Nanobody recognition of a DUF4296 domain

The target is a DUF4296 domain-containing protein from Catalimonadaceae, or possibly one domain of it: MRNLVIYFLIICFTGFACNTPDELIQRPANLLSKKQMTSLLIDLHLAEAKMSYTNVRSADSLEMLYRNYEYAIFEEHGVTDSAYFRSYEYYLDHMEQMEEIYTAVVDSFSVMNSQEKAKDLEIANR

The starting binder is a nanobody of 114 residues: QVQLQESGGGLVQAGGSLRLSCAASGSSSSIIRGGWYRQAPGKQREFVAISLGFRTKYAGSVKGRFTISRDNAKNTVYLQMNSLEPEDTAVYYCNVFIGRKFYWGQGTQVTVSA

Here is the predicted structure of the unmutated complex.
């Protein structure tokens, strides 16, 4: 599996129309920056965490509730669902950039979880 | 080192079903994001399915027939493919984020005969 990138490049160099890296996903005109994607994904993952505390357990009802959060997040960031999804697909074809984005997201969650644990301990000690 | 093991492909008759699996090993981390893509001969790789938290997104051509899922205990992403059509013939790739990196599977051939 760690040789996938090598196979990918070898296929491209063997004279295939290089349809794999740069031709699979065109750069969208409204590509979100790595910083915008990071901020957006942090908020979307926070919305996912809030959903785990709801007592709604129907899959359809959970999706509807999540879409309400998602819509509000997109409005707050000034982005459309289309711009987010196309940017997400673009960065998947540019894995080094996507890794930077998701590393920042994961790091932000590590900080937030520590802050929430401190809050929970403070509340429990009351 | 993370390793992905893709399985579940093969030859199936139209109307049949297959379940693709993409199991990650070599990391103490869980998969955070998973998706499936496919590439037919002479075509660009196309999106099939992705799990985005409580939301799933599907390509229009597979919606209602394919279901993405994840088993965190097994660190595995699945694609259940029902009502398969010859147009679904392609190499299927999983893509996962785990251990602070994205990984692509090596690809699994799915062939749907008329």

The site is helical. On the target, Phe85, Tyr88, Leu92, Met95, Met98 and Tyr102 offer aromatic and aliphatic surface to the binder's CDR3, CDR2 and framework. Target Met51, Leu62 and Tyr66 form another hydrophobic patch facing CDR2, while Glu48, Glu70 and Asp107 supply negative charge. Residues are numbered sequentially along each chain, not by an antibody scheme.

All structures here are computed, and the effect of each mutation is inferred from them rather than measured. Each variant is made from, and compared with, the best design so far, called the incumbent.

Variant 1. The mutation is glycine 53 to lysine, in CDR2, where the glycine backbone hydrogen-bonds to target Glu48. Predicted binding strength seems lower than for the incumbent. The model finds no convincing placement for the variant. A lysine near a glutamate looks attractive, but a backbone that approaches the target this closely may leave little room for a side chain.

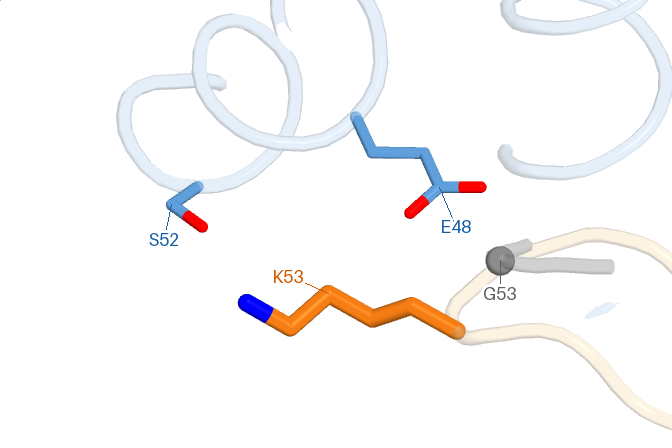
Glycine 53 to lysine beside target Glu48 and Ser52, with the old residue in gray, the new side chain in orange and the target's residues in blue. Only one of the repeated predictions is pictured each time, with dashes for its possible hydrogen bonds; the description keeps to bonds found in a majority of the models.

Variant 2. The mutation is arginine 33 to alanine, in CDR1. The arginine hydrogen-bonds to target His45, forms a salt bridge with Glu48 and rests against Tyr102. Where alanine replaces it, the computed affinity is about the same, and the incumbent stays. Ala33 keeps only the contact with target Tyr102. The arginine's polar bonds apparently bring little net gain here, perhaps because they barely repay the cost of stripping water from charged groups.

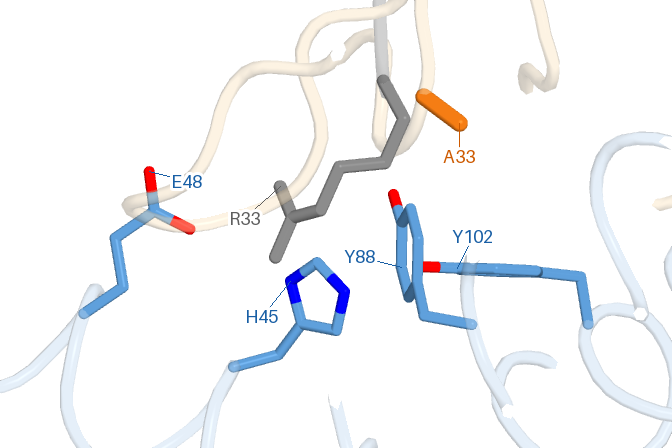
Arginine 33 to alanine, with target His45, Glu48, Tyr88 and Tyr102.

Variant 3. Arginine 33 to lysine keeps a positive charge at the position that touches target His45, Glu48 and Tyr102. Predicted binding deteriorates versus the incumbent, and the complex can no longer be modelled with confidence. Since alanine is tolerated, the loss of arginine's bonds cannot be the whole explanation. Lysine's compact charge may be harder to accommodate than a flat guanidinium group, though no contact establishes this.

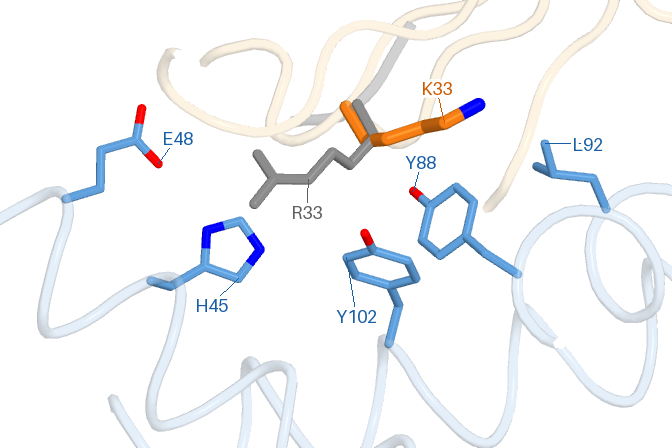
Arginine 33 to lysine, with target His45, Glu48, Tyr88, Leu92 and Tyr102.

Variant 4. The mutation is arginine 55 to leucine, in CDR2. This arginine lies against target Tyr66 and Glu70 and forms salt bridges with Glu70 and Asp81, although it also sits near the like charge of Arg67. With leucine, the binder is expected to hold the target less avidly. No reliable binding geometry emerges. Leucine removes the possible repulsion but cannot pair with the acidic residues, and that pairing probably matters more.

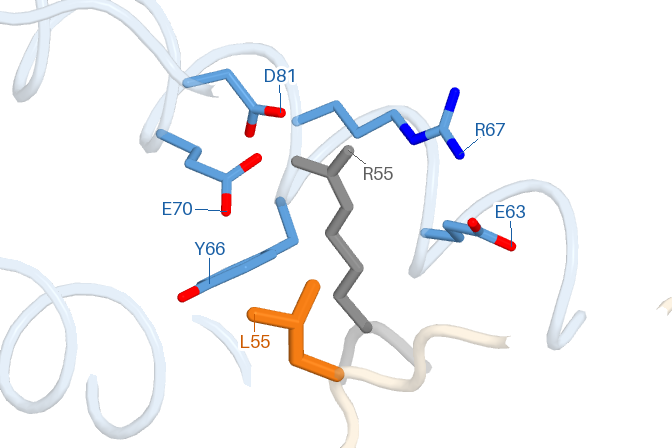
Arginine 55 to leucine, laid onto the earlier design's pose, with target Glu63, Tyr66, Arg67, Glu70 and Asp81.

Variant 5. Glycine 53 to leucine puts a hydrophobic side chain where the binder's backbone bonds to target Glu48. Binding strength in the model seems lower than for the incumbent. The variant's position on the target is uncertain. With both a charged and an uncharged replacement disfavored, the difficulty is more plausibly bulk or loop shape than charge.

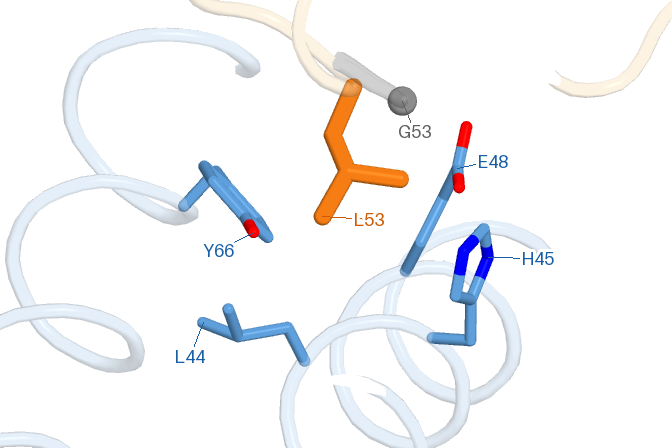
Glycine 53 to leucine, with target Leu44, His45, Glu48 and Tyr66.

Variant 6. The mutation is phenylalanine 102 to valine, in CDR3. The binder's ring sits among target Leu92, Met95, Met98 and Tyr102. Where valine takes its place, the predicted affinity slips. The model settles on no dependable complex. Valine is hydrophobic too, but its short, branched side chain probably cannot span the surface that the ring covers.

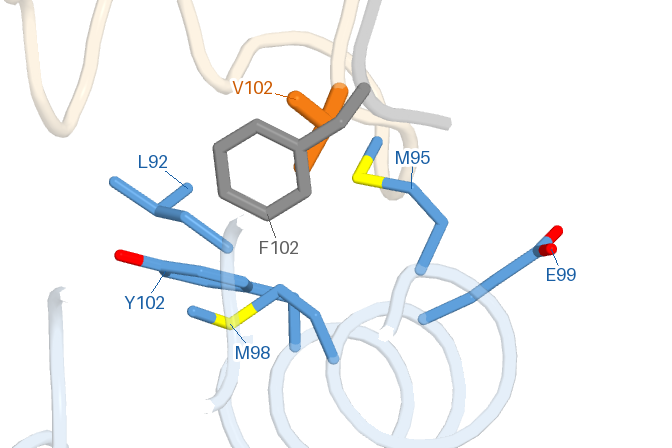
Phenylalanine 102 to valine, with target Leu92, Met95, Met98, Glu99 and Tyr102.

Variant 7. Arginine 33 to leucine places a nonpolar side chain where the arginine meets target His45, Glu48 and Tyr102. Predicted binding holds roughly steady, and the incumbent is retained. Like alanine, Leu33 touches only target Tyr102. In this design the position seems able to do without its charge, while extra hydrocarbon earns nothing evident.

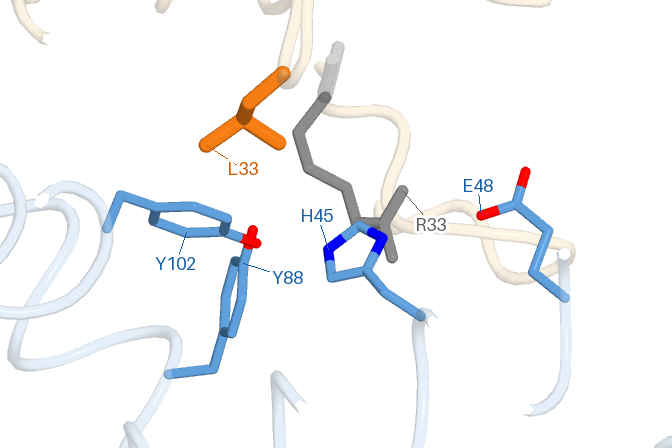
Arginine 33 to leucine, with target His45, Glu48, Tyr88 and Tyr102.

Variant 8. Glycine 53 to tyrosine adds an aromatic ring at the site of the backbone bond to target Glu48. With tyrosine, the prediction is that the binder may well bind less avidly. The modelled arrangement is too uncertain to yield contacts. Lysine, leucine and tyrosine differ in chemistry but are all far larger than glycine, which suggests that the loop needs either the clearance or the backbone freedom that glycine gives.

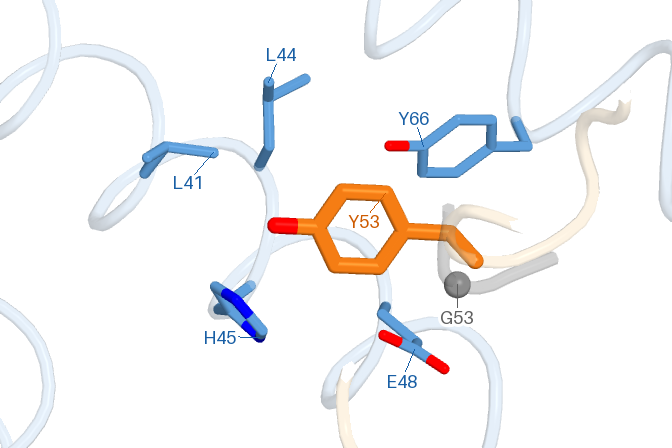
Glycine 53 to tyrosine, with target Leu41, Leu44, His45, Glu48 and Tyr66.

Variant 9. Phenylalanine 102 to tryptophan enlarges the binder's ring that lies against target Leu92, Met95, Met98 and Tyr102. Predicted binding strength seems far higher than for the incumbent, and this variant takes its place. Trp102 keeps those contacts and also reaches target Tyr88, while the binder's framework Phe47 gains contact with target Glu89. The broad indole probably fills this hydrophobic surface more completely, and flexible methionine side chains are well suited to molding around it.

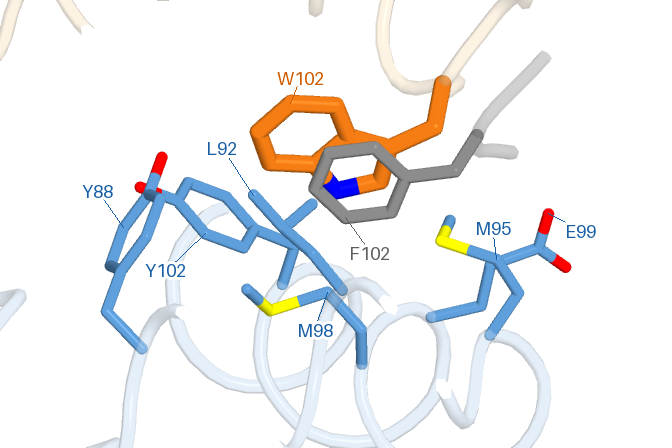
Phenylalanine 102 to tryptophan, with target Tyr88, Leu92, Met95, Met98, Glu99 and Tyr102.

Variant 10. The mutation is arginine 55 to tyrosine. In the incumbent, the arginine lies along target Tyr66, Arg67, Glu70 and Phe85, close to the charge of Arg67, and forms salt bridges with Glu70 and Asp81. Where tyrosine is introduced, the computed affinity falls steeply. The model cannot place the binder with confidence. Neither an aromatic ring nor the earlier leucine substitutes for arginine, so the likely requirement is a long, positive side chain that reaches the target's carboxylates.

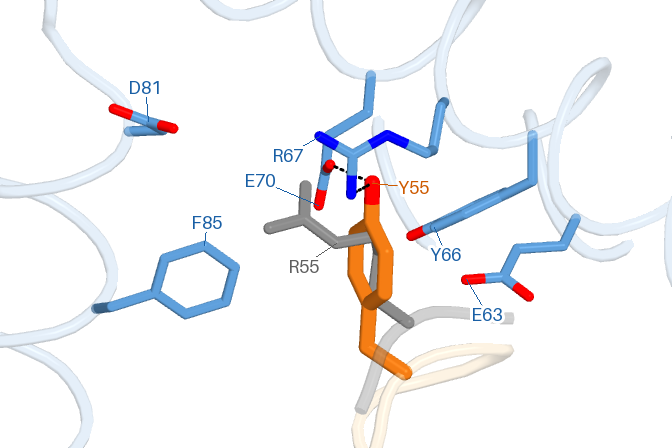
Arginine 55 to tyrosine, with target Glu63, Tyr66, Arg67, Glu70, Asp81 and Phe85.

Variant 11. The mutation is lysine 57 to leucine, in CDR2. The lysine pairs with target Asp81 in the starting design, but in the incumbent it only rests on Phe85. Predicted binding improves greatly, and the variant, which also carries Trp102, becomes the incumbent. Leu57 lies against both Phe85 and Tyr88 of the target, and the binder shifts on the site. Its Tyr37 gains a hydrogen bond to the backbone of target Leu92, its Phe47 meets Leu92, and its Phe54 meets target Glu63. In exchange, the salt bridge from binder Arg45 to target Asp93 is lost, as is the packing of binder Ile50 on target Tyr88 and of binder Arg55 on target Glu70. An aromatic surface probably suits leucine better than an unpaired charge, although the rearrangement may contribute as well.

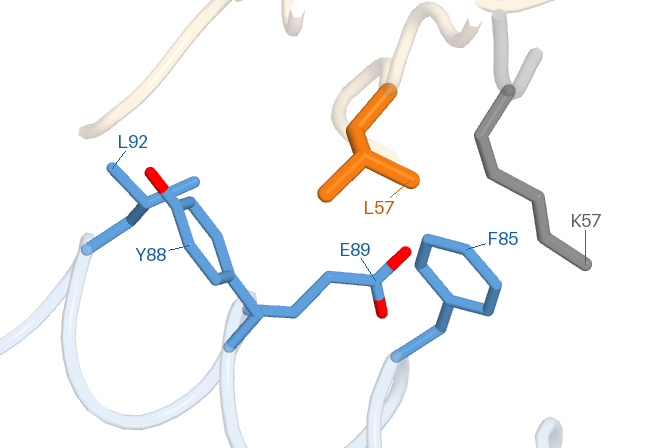
Lysine 57 to leucine, with target Phe85, Tyr88, Glu89 and Leu92.

Variant 12. Leucine 57 to glutamate puts a negative charge on the side chain that touches target Phe85 and Tyr88. With glutamate, the binder is expected to bind far less avidly. Glu57 keeps Phe85 but loses Tyr88, and the contacts of binder Phe54 with target Glu63 and binder Arg55 with target Phe85 also disappear. Leucine outperforms a charge of either sign, which points to a preference for nonpolar packing. Nearby acidic residues of the target may further discourage glutamate.

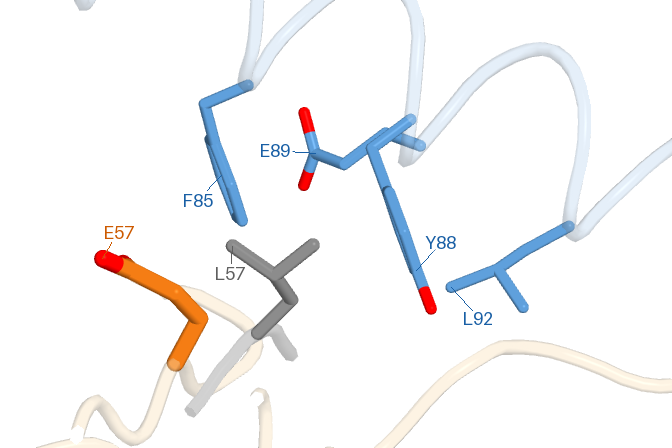
Leucine 57 to glutamate, with target Phe85, Tyr88, Glu89 and Leu92.

Variant 13. The mutation is phenylalanine 54 to leucine, in CDR2, where the ring touches target Met51, Leu62, Glu63 and Tyr66. Computed binding strength seems lower than for the incumbent. Leu54 retains only target Tyr66. Hydrophobicity alone appears insufficient, since the smaller side chain no longer reaches across the patch.

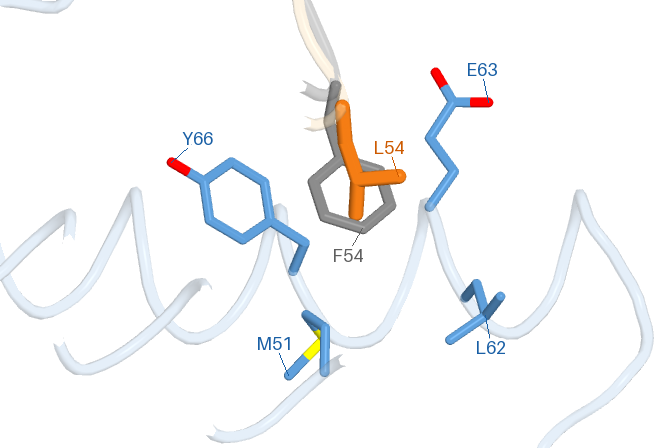
Phenylalanine 54 to leucine, with target Met51, Leu62, Glu63 and Tyr66.

Variant 14. The mutation is arginine 33 to threonine. In the present incumbent, the arginine's only contact is its salt bridge with target Glu48. Where threonine replaces it, the predicted affinity slips. Thr33 touches target Tyr102, while binder Ile50 regains target Tyr88 and binder Arg55 again lies against target Glu70. The lost salt bridge is an incomplete explanation, because alanine and leucine give it up without evident cost in the starting design. It may matter more in the shifted pose, or threonine itself may fit poorly; the contacts do not decide between these.

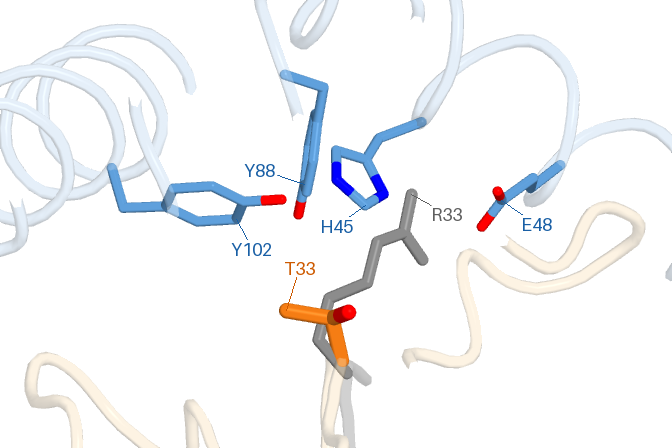
Arginine 33 to threonine, with target His45, Glu48, Tyr88 and Tyr102.

Variant 15. Tryptophan 102 to tyrosine changes the binder's ring that now lies against target Met95, Met98, Glu99 and Tyr102. Predicted binding deteriorates versus the incumbent. The new tyrosine keeps the methionines and Glu99 and adds a backbone hydrogen bond with Glu99, but no longer reaches the target's own Tyr102. Binder Arg33 picks up that residue, while binder Arg100 loses target Val106. The added bond apparently does not make up for a smaller, more polar ring.

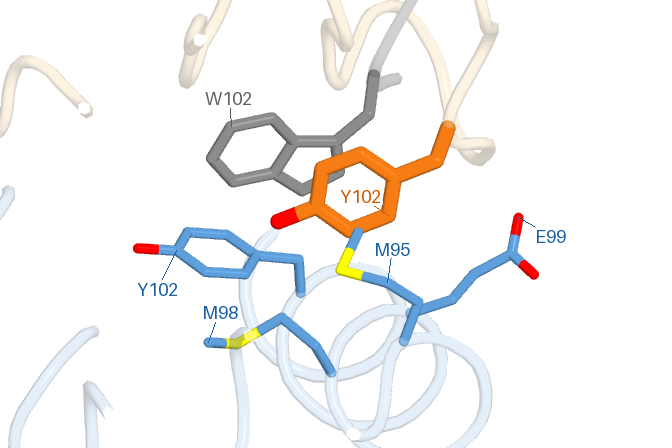
Tryptophan 102 to tyrosine, with target Met95, Met98, Glu99 and Tyr102.

Variant 16. Tryptophan 102 to leucine sets an aliphatic side chain in place of the indole that covers target Met95, Met98, Glu99 and Tyr102. With leucine, the modelled binder may well bind far less avidly. No trustworthy complex is obtained. Together with the valine, phenylalanine and tyrosine results, this suggests that the position rewards a large, flat, mostly nonpolar surface.

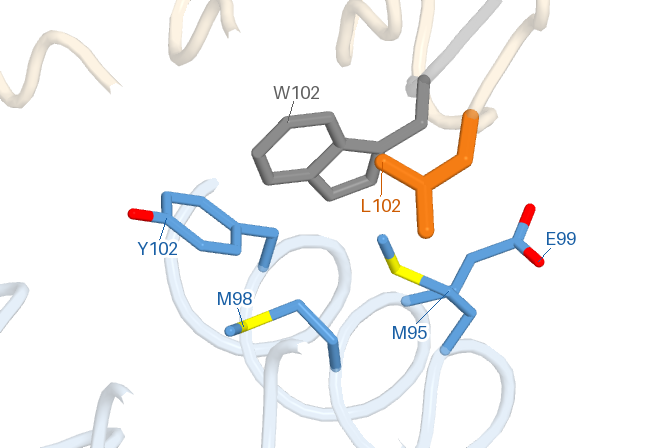
Tryptophan 102 to leucine, with target Met95, Met98, Glu99 and Tyr102.

The best design overall is variant 11, which carries phenylalanine 102 to tryptophan and lysine 57 to leucine. Its interface is modelled with confidence, and its predicted binding is far stronger than that of the starting nanobody.

Its sequence is: QVQLQESGGGLVQAGGSLRLSCAASGSSSSIIRGGWYRQAPGKQREFVAISLGFRTLYAGSVKGRFTISRDNAKNTVYLQMNSLEPEDTAVYYCNVFIGRKWYWGQGTQVTVSA

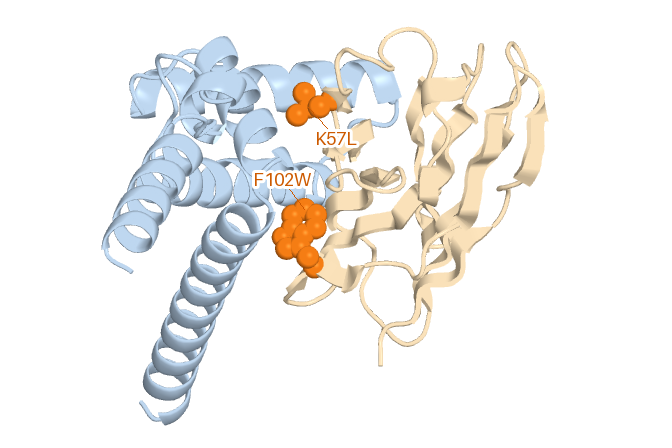
The final complex, with the target in pale blue, the binder in pale orange and the side chains that differ from the start as orange spheres.

For this target, the predictions favor broad hydrophobic contact with a well-placed positive charge beside it. They favor tryptophan at binder position 102 against target Met95, Met98 and Tyr102, leucine at 57 against target Phe85 and Tyr88, and phenylalanine at 54 across target Met51, Leu62 and Tyr66. They also favor keeping the binder's Arg55 paired with target Glu70, and its Gly53 unchanged. Binder Arg33 is replaceable by alanine or leucine in the starting design, but is the safer choice in the final one. The binder's Tyr37, Phe47 and Ile50 gather around target Leu92, and its Arg100 pairs with target Asp107, though no variant tests these positions. The predictions argue against smaller side chains at binder positions 54 and 102, bulk at 53, charge at 57, uncharged replacements at 55, and lysine or threonine at 33.